# Mutating a minibinder against a Pseudomonas nuclear transport factor 2 family protein

The surface this binder covers is made of a helix, several strands and the loops around them, and it mixes hydrophobic side chains with polar and charged ones. It belongs to a nuclear transport factor 2 family protein from Pseudomonas. The binder has 75 residues and meets it with two helices.

Target sequence: MTLKEQIQAVEDALAAAMSKKNSAEIASLYAVDARLMPHGVPTLSGRTAIQGFFDQAFNMGIVGGKFTALEVEGTDDEASEIGSFELFVETSPGIRGTAEKGRYFVMWKRVEGQWLLFRDIINSDENSN

Starting binder sequence: MEEESEEAVEAREALRYIVRRIRRGMEGGSAATRVYFLRIYKKVVEPKIEEVSEPDREFFRKAFEELEEAVERRR

Predicted structure:
């Protein structure tokens, strides 16, 4: 697999964990010392804070996401990614829609053969005209 | 005695569902995180509020304003 395909596979695992609302599984895809930086939110440091962010997403009705790697560059053990995302909400039982779209930048590191999110910056761009 | 359109009925039910869901999820997390996710919902809720008739429109405007205030107030 190419580097981009390897990174996309982890993004797909993240989406799968979100569809299960498994915030512990989501947090395990992040490095132990990862940083998550949503717009307007103080930096979330470490797996516990990141898990809490996704717990709150699910508590408030986020039901999934889709994450697409657009550009990936790196080495065997470090990578950078520019990607796009969609977040989904349930608007009635069994009916979902896209509530948010945006872009993100992620620095990755490979730890014991596993690609982990290391620095994750989120930018919502649905209003960018 | 106002006749309701199918769209107005569907919008009312969606609003009821969304507001209940947000209320259940307001506990825990930081205020900033709650504001972050509430703003995502605003993009869905505001158009639907315009699809319902009075007095439901005013009811849901107030309900959502109260959610916004509560989220911003709590630490």
């Amino acid at each position: 697999m190419t580097l981009k395909e390897q990174i996309q596979a982890v993004e797909d695992a993240l989406a799968a964990a979100m569809s299960k609302k498994n915030s512990a599984e989501i947090a395990s895809l992040y490095a132990v010392d990862a940083r998550l930086m949503p717009h307007g939110v103080p930096t979330l440091s470490g797996r516990t804070a990141i898990q809490g962010f996704f717990d709150q997403a699910f508590n408030m009705g986020i039901v999934g996401g889709k994450f697409t790697a657009l550009e990936v560059e790196g080495t065997d053990d470090e990578a950078s990614e520019i990607g796009s995302f969609e977040l989904f909400v349930e608007t009635s039982p069994g009916i979902r829609g896209t509530a948010e779209k945006g872009r993100y930048f992620v620095m990755w590191k490979r730890v014991e053969g596993q690609w982990l999110l290391f620095r994750d910056i989120i930018n919502s761009d649905e209003n960018s005209n | 005695m106002e006749e309701e359109s199918e769209e107005a009925v569907e919008a009312r039910e969606a609003l009821r569902y969304i507001v209940r869901r947000i209320r259940r999820g307001m506990e825990g997390g930081s205020a900033a995180t709650r504001v972050y996710f509430l703003r995502i919902y605003k993009k869905v809720v505001e158009p639907k509020i315009e699809e319902v008739s009075e007095p439901d429109r005013e009811f849901f405007r107030k309900a959502f304003e109260e959610l916004e205030e509560a989220v911003e107030r709590r630490r």

Each step mutates the running best, which at first is the starting binder, and only an improvement replaces it. All structures and outcomes here come from computation, with nothing measured at the bench.

## Step 1: A32Y+K43Y

On binder helix 2, A32 rests against target V41, and K43 forms a salt bridge with target E100. In the prediction, making both tyrosine seems to hurt binding, so the pair is dropped.

The binder shifts. Y32 lies against target L44, G52, F53 and Q56, while Y43 touches target A99 and E100 and hydrogen bonds to the D125 backbone. These new contacts may come at the cost of the original fit.

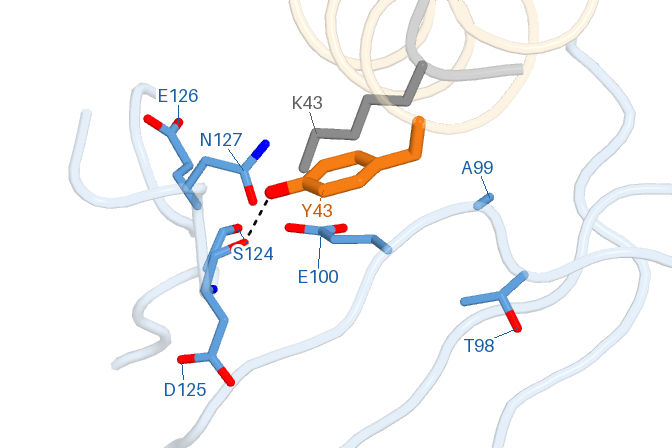
K43Y near target A99, E100 and D125, with the old side chain gray, the new one orange and target residues blue. Only one of the repeated predictions is pictured each time, with dashes for its possible hydrogen bonds; only those that persist from model to model count as bonds in the text.

## Step 2: A14G+F37L+I40S+V44Y

A14, on binder helix 1, grazes target T91. On helix 2, F37 sits among target F53, Q56, A57, M60 and I62, I40 touches target A99 and E100, and V44 also meets A99. Of the two designs, the running best is by far the better predicted binder, and it stays.

The variant cannot be placed reliably on the target. Lost hydrophobic contact is a plausible cause, but the four mutations cannot be separated.

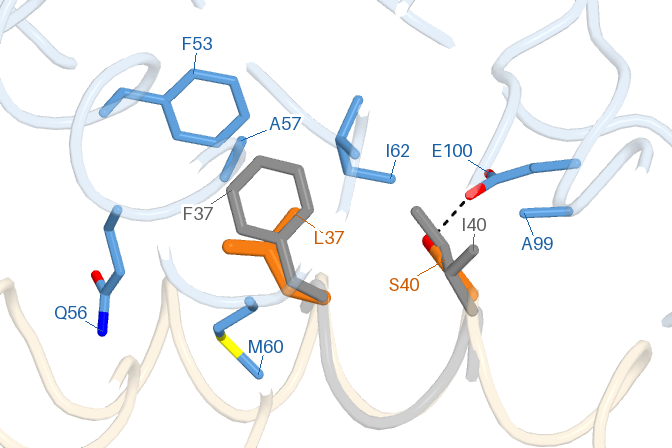
F37L+I40S with target F53, M60, I62, A99 and E100.

## Step 3: G29Y+F37L+I40F

G29, in a binder loop, lightly touches target Q56. F37 faces the hydrophobic patch around target M60, and I40 faces target A99 and E100. As far as predicted binding goes, this combination is strongly detrimental and is discarded.

Again no dependable pose emerges. F37L is shared with step 2, which suggests that leucine cannot replace the broad aromatic ring, though it is not tested alone.

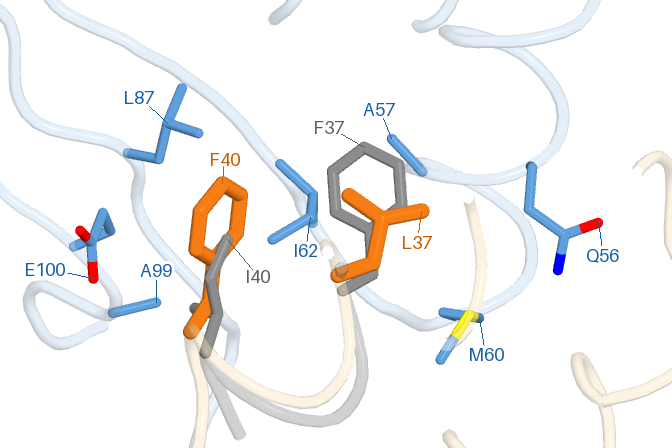
F37L+I40F with target M60, I62, L87, A99 and E100.

## Step 4: I22L

I22, on binder helix 1, only just reaches target M60. With leucine there, predicted binding goes up against the running best, and I22L is carried forward.

L22 now packs against target M60. Leucine has the same atoms as isoleucine but branches farther from the backbone, which probably lets it meet the methionine more fully. It also tends to suit a helix better.

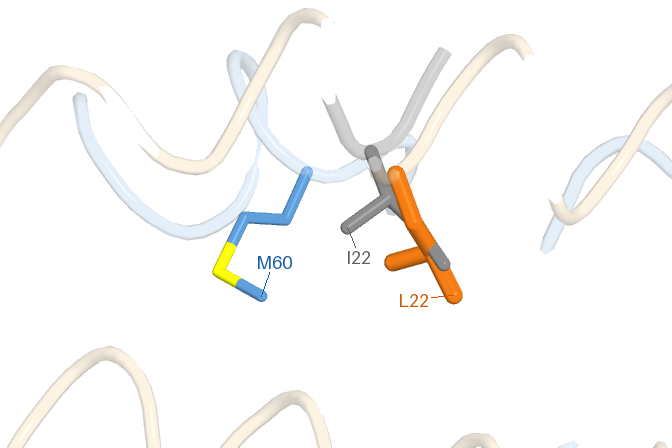
I22L beside target M60.

## Step 5: R21N+I40V+K43R

Binder R21 hydrogen bonds to the backbone of target F58, and I40 lies on target A99 and E100. K43 pairs with target E100 and bonds to the D125 backbone. Together these mutations seem not to matter for predicted binding, and they are not kept.

V40 retains its two neighbors, and R43 retains the salt bridge and hydrogen bond, as one might expect of conservative replacements. N21 merely brushes target N59, so the bond to F58 appears dispensable.

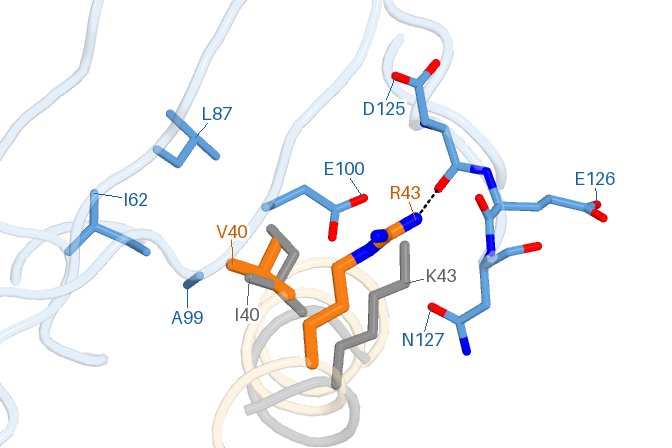
I40V+K43R with target A99, E100 and D125.

## Step 6: E3G+T33V

E3, in a binder loop, has no lasting target contact, while T33 on helix 2 leans on target F53 and Q56. Neither the variant nor the running best is predicted to bind better, so the running best stands.

G3 makes no lasting contact either, and V33 touches the same pair as before. Valine resembles threonine in shape, which suggests that the hydroxyl contributes little.

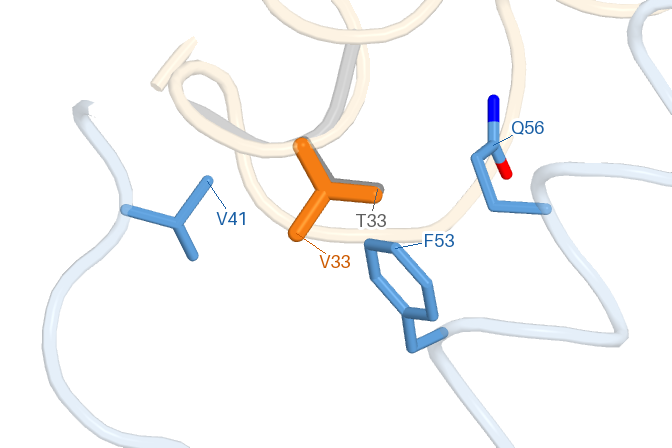
T33V with target V41, F53 and Q56.

## Step 7: Y17S

Y17, on binder helix 1, spreads across target E90, T91, S92 and P93 and hydrogen bonds to E90. For modelled binding, serine here is detrimental, and tyrosine stays.

S17 has no persistent contact, and binder R21 loses its bond to target F58. Serine still has a hydroxyl, but it is probably too short to reach the surface the ring covers.

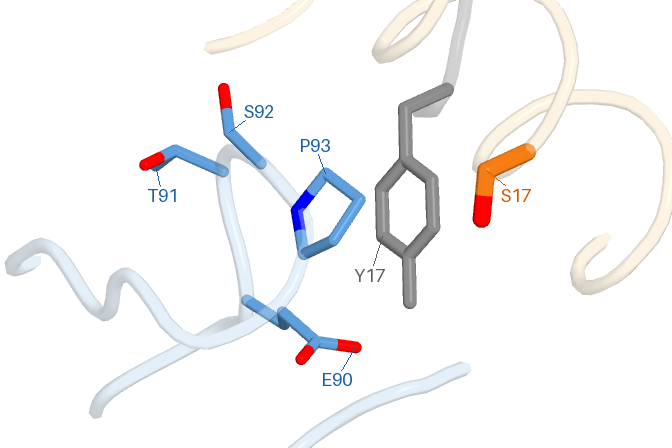
Y17S opposite target E90, T91, S92 and P93.

## Step 8: E13D+Y17N

On binder helix 1, E13 has no regular target partner, while Y17 covers target E90 through P93. Computed binding falls far below that of the running best, and both mutations are dropped.

Neither new residue holds a contact. Binder R21 trades its bond to target F58 for a salt bridge with target E90, which does not rescue the design. As in step 7, the missing ring is a likely cause, though E13D may add to the loss.

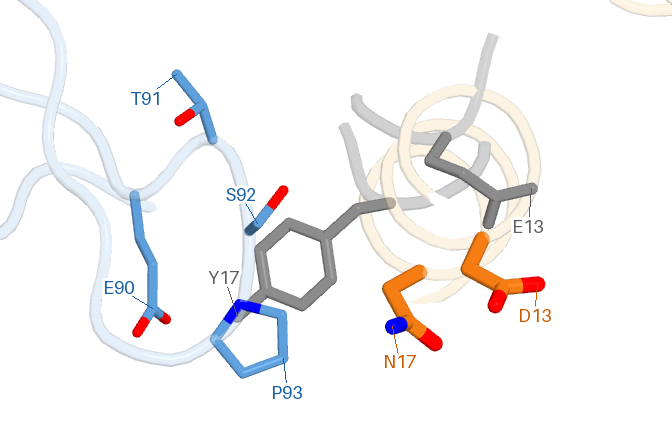
E13D+Y17N with target E90 through P93.

## Step 9: G25I

G25, on binder helix 1, hydrogen bonds through its backbone to target Q56. Isoleucine here seems to hurt predicted binding severely, so glycine remains.

I25 touches target M60, but the backbone bond disappears. Binder R34 also loses target M60, and F37 loses target Q56. Glycine probably allows a close approach that a bulky, branched side chain obstructs.

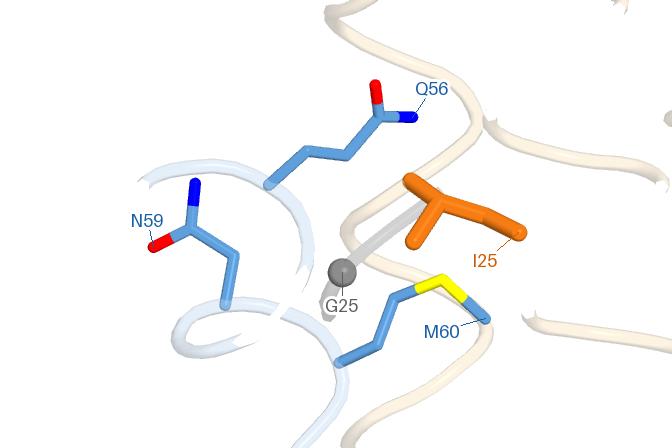
G25I near target Q56, N59 and M60.

## Step 10: I18K+M26Y

I18, on binder helix 1, rests on target T91, and loop residue M26 skims target M60. Between this variant and the running best, the prediction strongly prefers the running best, which is retained.

With no trustworthy pose, there are no new contacts to read. A charged lysine at a packing position may be costly, but the larger residue at 26 could also be responsible.

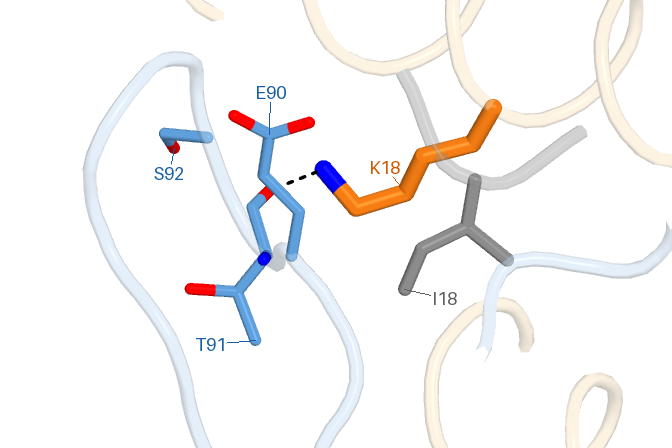
I18K near target E90, T91 and S92.

## Step 11: A14S+Y17F

Binder A14 touches target T91, while Y17 covers target E90 through P93 and bonds to E90. As far as predicted binding goes, the pair is beneficial and joins the running best.

S14 hydrogen bonds to the backbone of target T91, and F17 keeps the ring's packing without the hydroxyl. Elsewhere, binder Y41 loses its bond to target G61, and K43 its salt bridge with target E100. The new serine bond may explain the gain, although the two mutations arrive together.

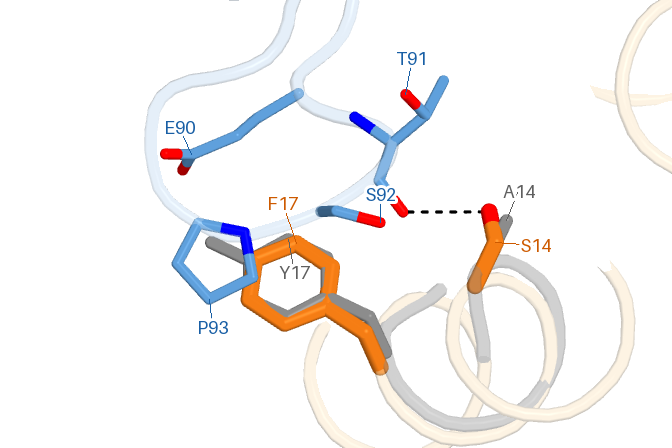
A14S+Y17F with target E90, T91, S92 and P93.

## Step 12: F17Y+S30D+R34E

Binder F17 lies across target E90 through P93, loop residue S30 has no stable contact, and R34 on helix 2 touches target M60. Predicted binding rises relative to the running best, and all three mutations are kept.

Y17 regains the bond to target E90, while D30 stays free. E34 touches target M60 and Q56 and hydrogen bonds to the latter. Binder Y36 gains target H39 and K43 recovers its salt bridge, though F37 loses target Q56. The added polar contacts may help, but no single mutation can take the credit.

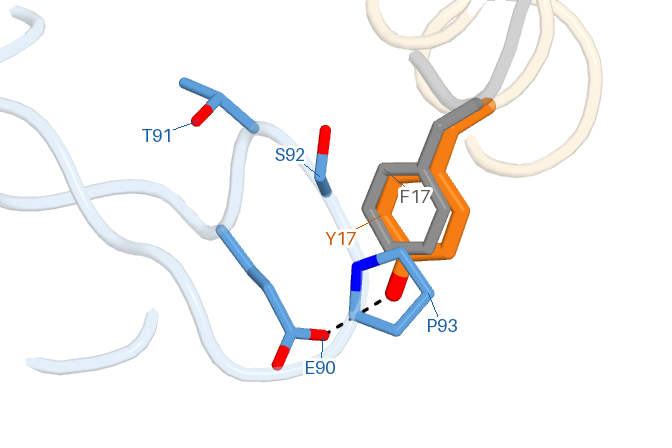
F17Y against target E90 through P93.

## Step 13: Y17F+T33V

Binder Y17 again bonds to target E90 and covers the residues through P93, while T33 meets target F53 and Q56. Removing both hydroxyls seems not to matter for computed binding, so the running best is unchanged.

F17 and V33 preserve the packing, and binder R21 gains contact with target M60. Shape apparently counts for more than hydrogen bonding at these two positions.

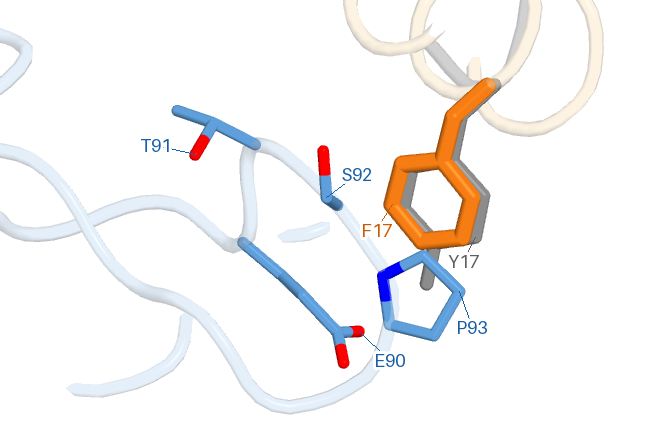
Y17F beside target E90, T91, S92 and P93.

## Step 14: S14D+Y17F+A32V

Binder S14 bonds to the backbone of target T91, Y17 covers target E90 through P93, and A32 touches target V41. Of the two designs, the running best is expected to bind much better, and it stays.

D14 touches target T91 without the hydrogen bond, while F17 and V32 keep their packing partners. Since phenylalanine at 17 is tolerated in earlier steps, suspicion falls on the others. Aspartate brings negative charge near target E90, and valine may crowd position 32.

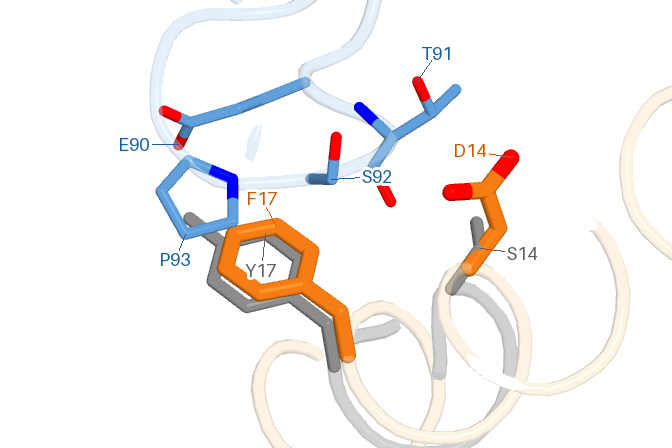
S14D+Y17F with target E90 through P93.

## Step 15: A32Y+T33F+E34K+F37M

Along binder helix 2, A32 meets target V41, T33 meets target F53 and Q56, and E34 meets target Q56 and M60. F37 sits among target F53, A57, M60 and I62. For predicted binding, the set is highly detrimental and is discarded.

Y32 moves to target P42, K34 loses contact, and M37 retains only target M60 and I62. F33 spreads onto target A57 and M60. Binder L22 loses target M60 and G25 loses its bond to target Q56, which hints that the added bulk disturbs helix 1 too.

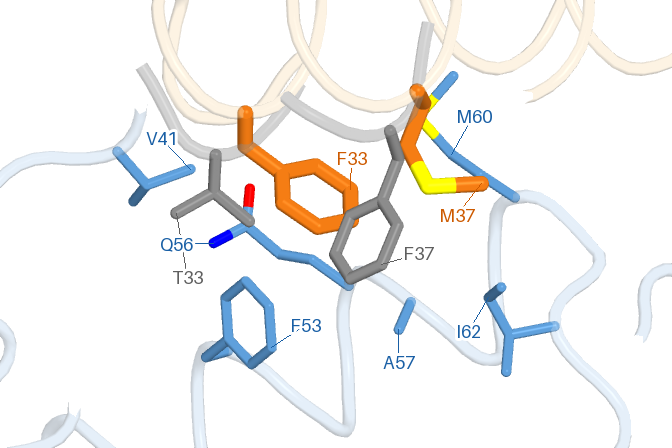
T33F+F37M with target F53, Q56, A57, M60 and I62.

## Step 16: E34F+F37R

Binder E34 bonds to target Q56 and touches M60, and F37 occupies the adjoining hydrophobic patch. Modelled binding drops steeply against the running best, so neither mutation is kept.

The variant's position on the target is uncertain. Arginine at 37 would put a charge among largely nonpolar residues, a likely penalty, although E34F also removes a hydrogen bonding group.

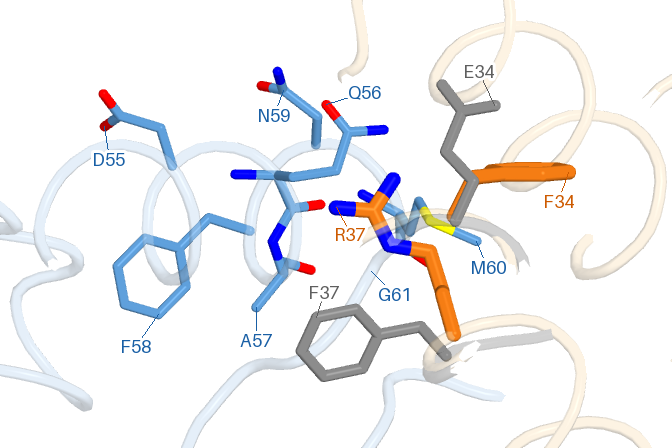
E34F+F37R, laid onto the earlier design's pose, near target Q56, A57 and M60.

## Step 17: Y17F

Binder Y17, which covers target E90 through P93 and bonds to E90, now changes alone. The mutation seems to make no difference to predicted binding and is not adopted.

F17 keeps the same packing. Binder R21 trades target F58 for M60, and A32 loses target V41. This isolates the hydroxyl as dispensable here, and it suggests that the gains in steps 11 and 12 come from the accompanying mutations.

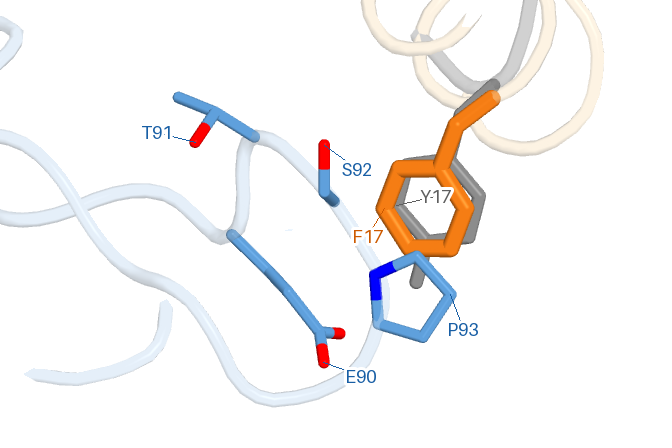
Y17F facing target E90 through P93.

## Step 18: Y17F+T33V+Y41M+E51L

Binder Y17 covers target E90 through P93, and T33 meets target F53 and Q56. Farther along helix 2, Y41 touches target M60 and V89 and bonds to the M60 backbone, while E51 has no lasting contact. Of the two designs, the variant is the better predicted binder and becomes the running best.

F17 and V33 keep their packing, M41 touches only target V89, and L51 stays off the interface. Binder R21 and L38 gain target M60 and F37 regains target Q56, while R21 and E34 lose their hydrogen bonds. Because Y17F+T33V is neutral in step 13, the gain probably involves Y41M, E51L or both. Flexible methionine may let its neighbors settle closer.

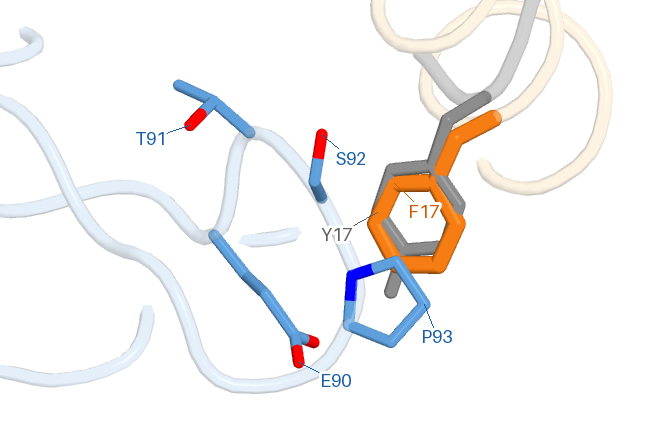
Y17F with target E90, T91, S92 and P93.

## Step 19: Y36F+F37V+I40S

On binder helix 2, Y36 touches target P38, H39, V41 and F53. F37 fills the patch between target F53 and I62, and I40 lies on target A99 and E100. As far as computed binding goes, these mutations are very detrimental and are dropped.

F36 keeps its partners and adds target L87. V37 loses target F53 and Q56, while S40 loses target A99 but hydrogen bonds to E100. The new contacts probably cannot repay the hydrophobic surface lost at 37 and 40.

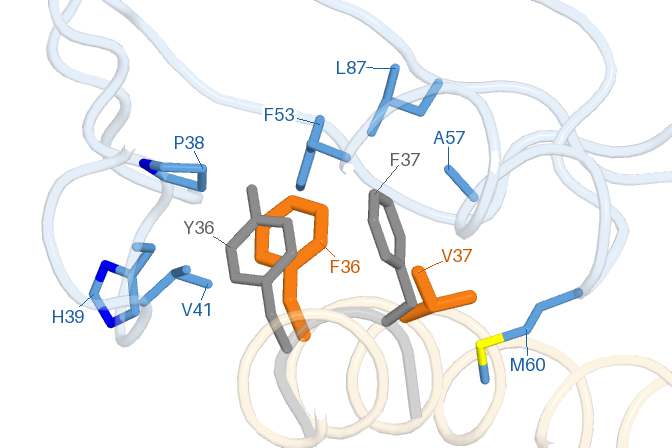
Y36F+F37V with target P38, H39, V41, F53, M60 and L87.

## The resulting design

The best design overall comes from step 18 and is predicted to bind far better than the start, with a confidently modelled interface. It carries A14S+Y17F+I22L+S30D+T33V+R34E+Y41M+E51L.

Final binder sequence: MEEESEEAVEARESLRFIVRRLRRGMEGGDAAVEVYFLRIMKKVVEPKIELVSEPDREFFRKAFEELEEAVERRR

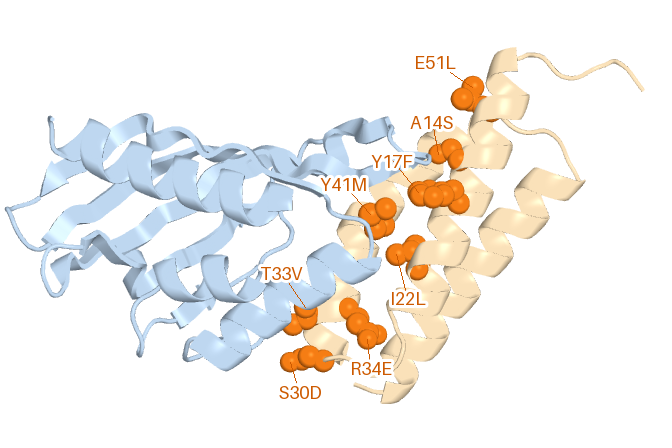
The whole final complex, with the target pale blue, the binder pale orange and side chains that differ from the start as orange spheres.

## What this target wants from a binder

On binder helix 1, the predictions favor an aromatic ring at 17, either phenylalanine or tyrosine, over target E90 through P93. They also favor leucine at 22 against target M60 and glycine at 25 beside target Q56. Single mutations support all three choices. Serine at 14 and isoleucine at 18, both against target T91, have support only from combinations.

On binder helix 2, they favor F37 in the patch formed by target F53, A57, M60 and I62. Every variant that replaces it fares far worse, though each carries other mutations. Around it, the favored design has a ring at 36, alanine at 32, and hydrophobic residues at 40, 41 and 44 facing target V89 and A99. Position 33 accepts threonine or valine, and position 43 accepts lysine or arginine opposite target E100.

The predictions argue against short polar residues at 17 and bulk at 25. Less directly, they disfavor larger residues at 32, serine at 40, and charge at 14, 18 or 37. Overall, they favor preserving the aromatic contacts and refining the fit around them.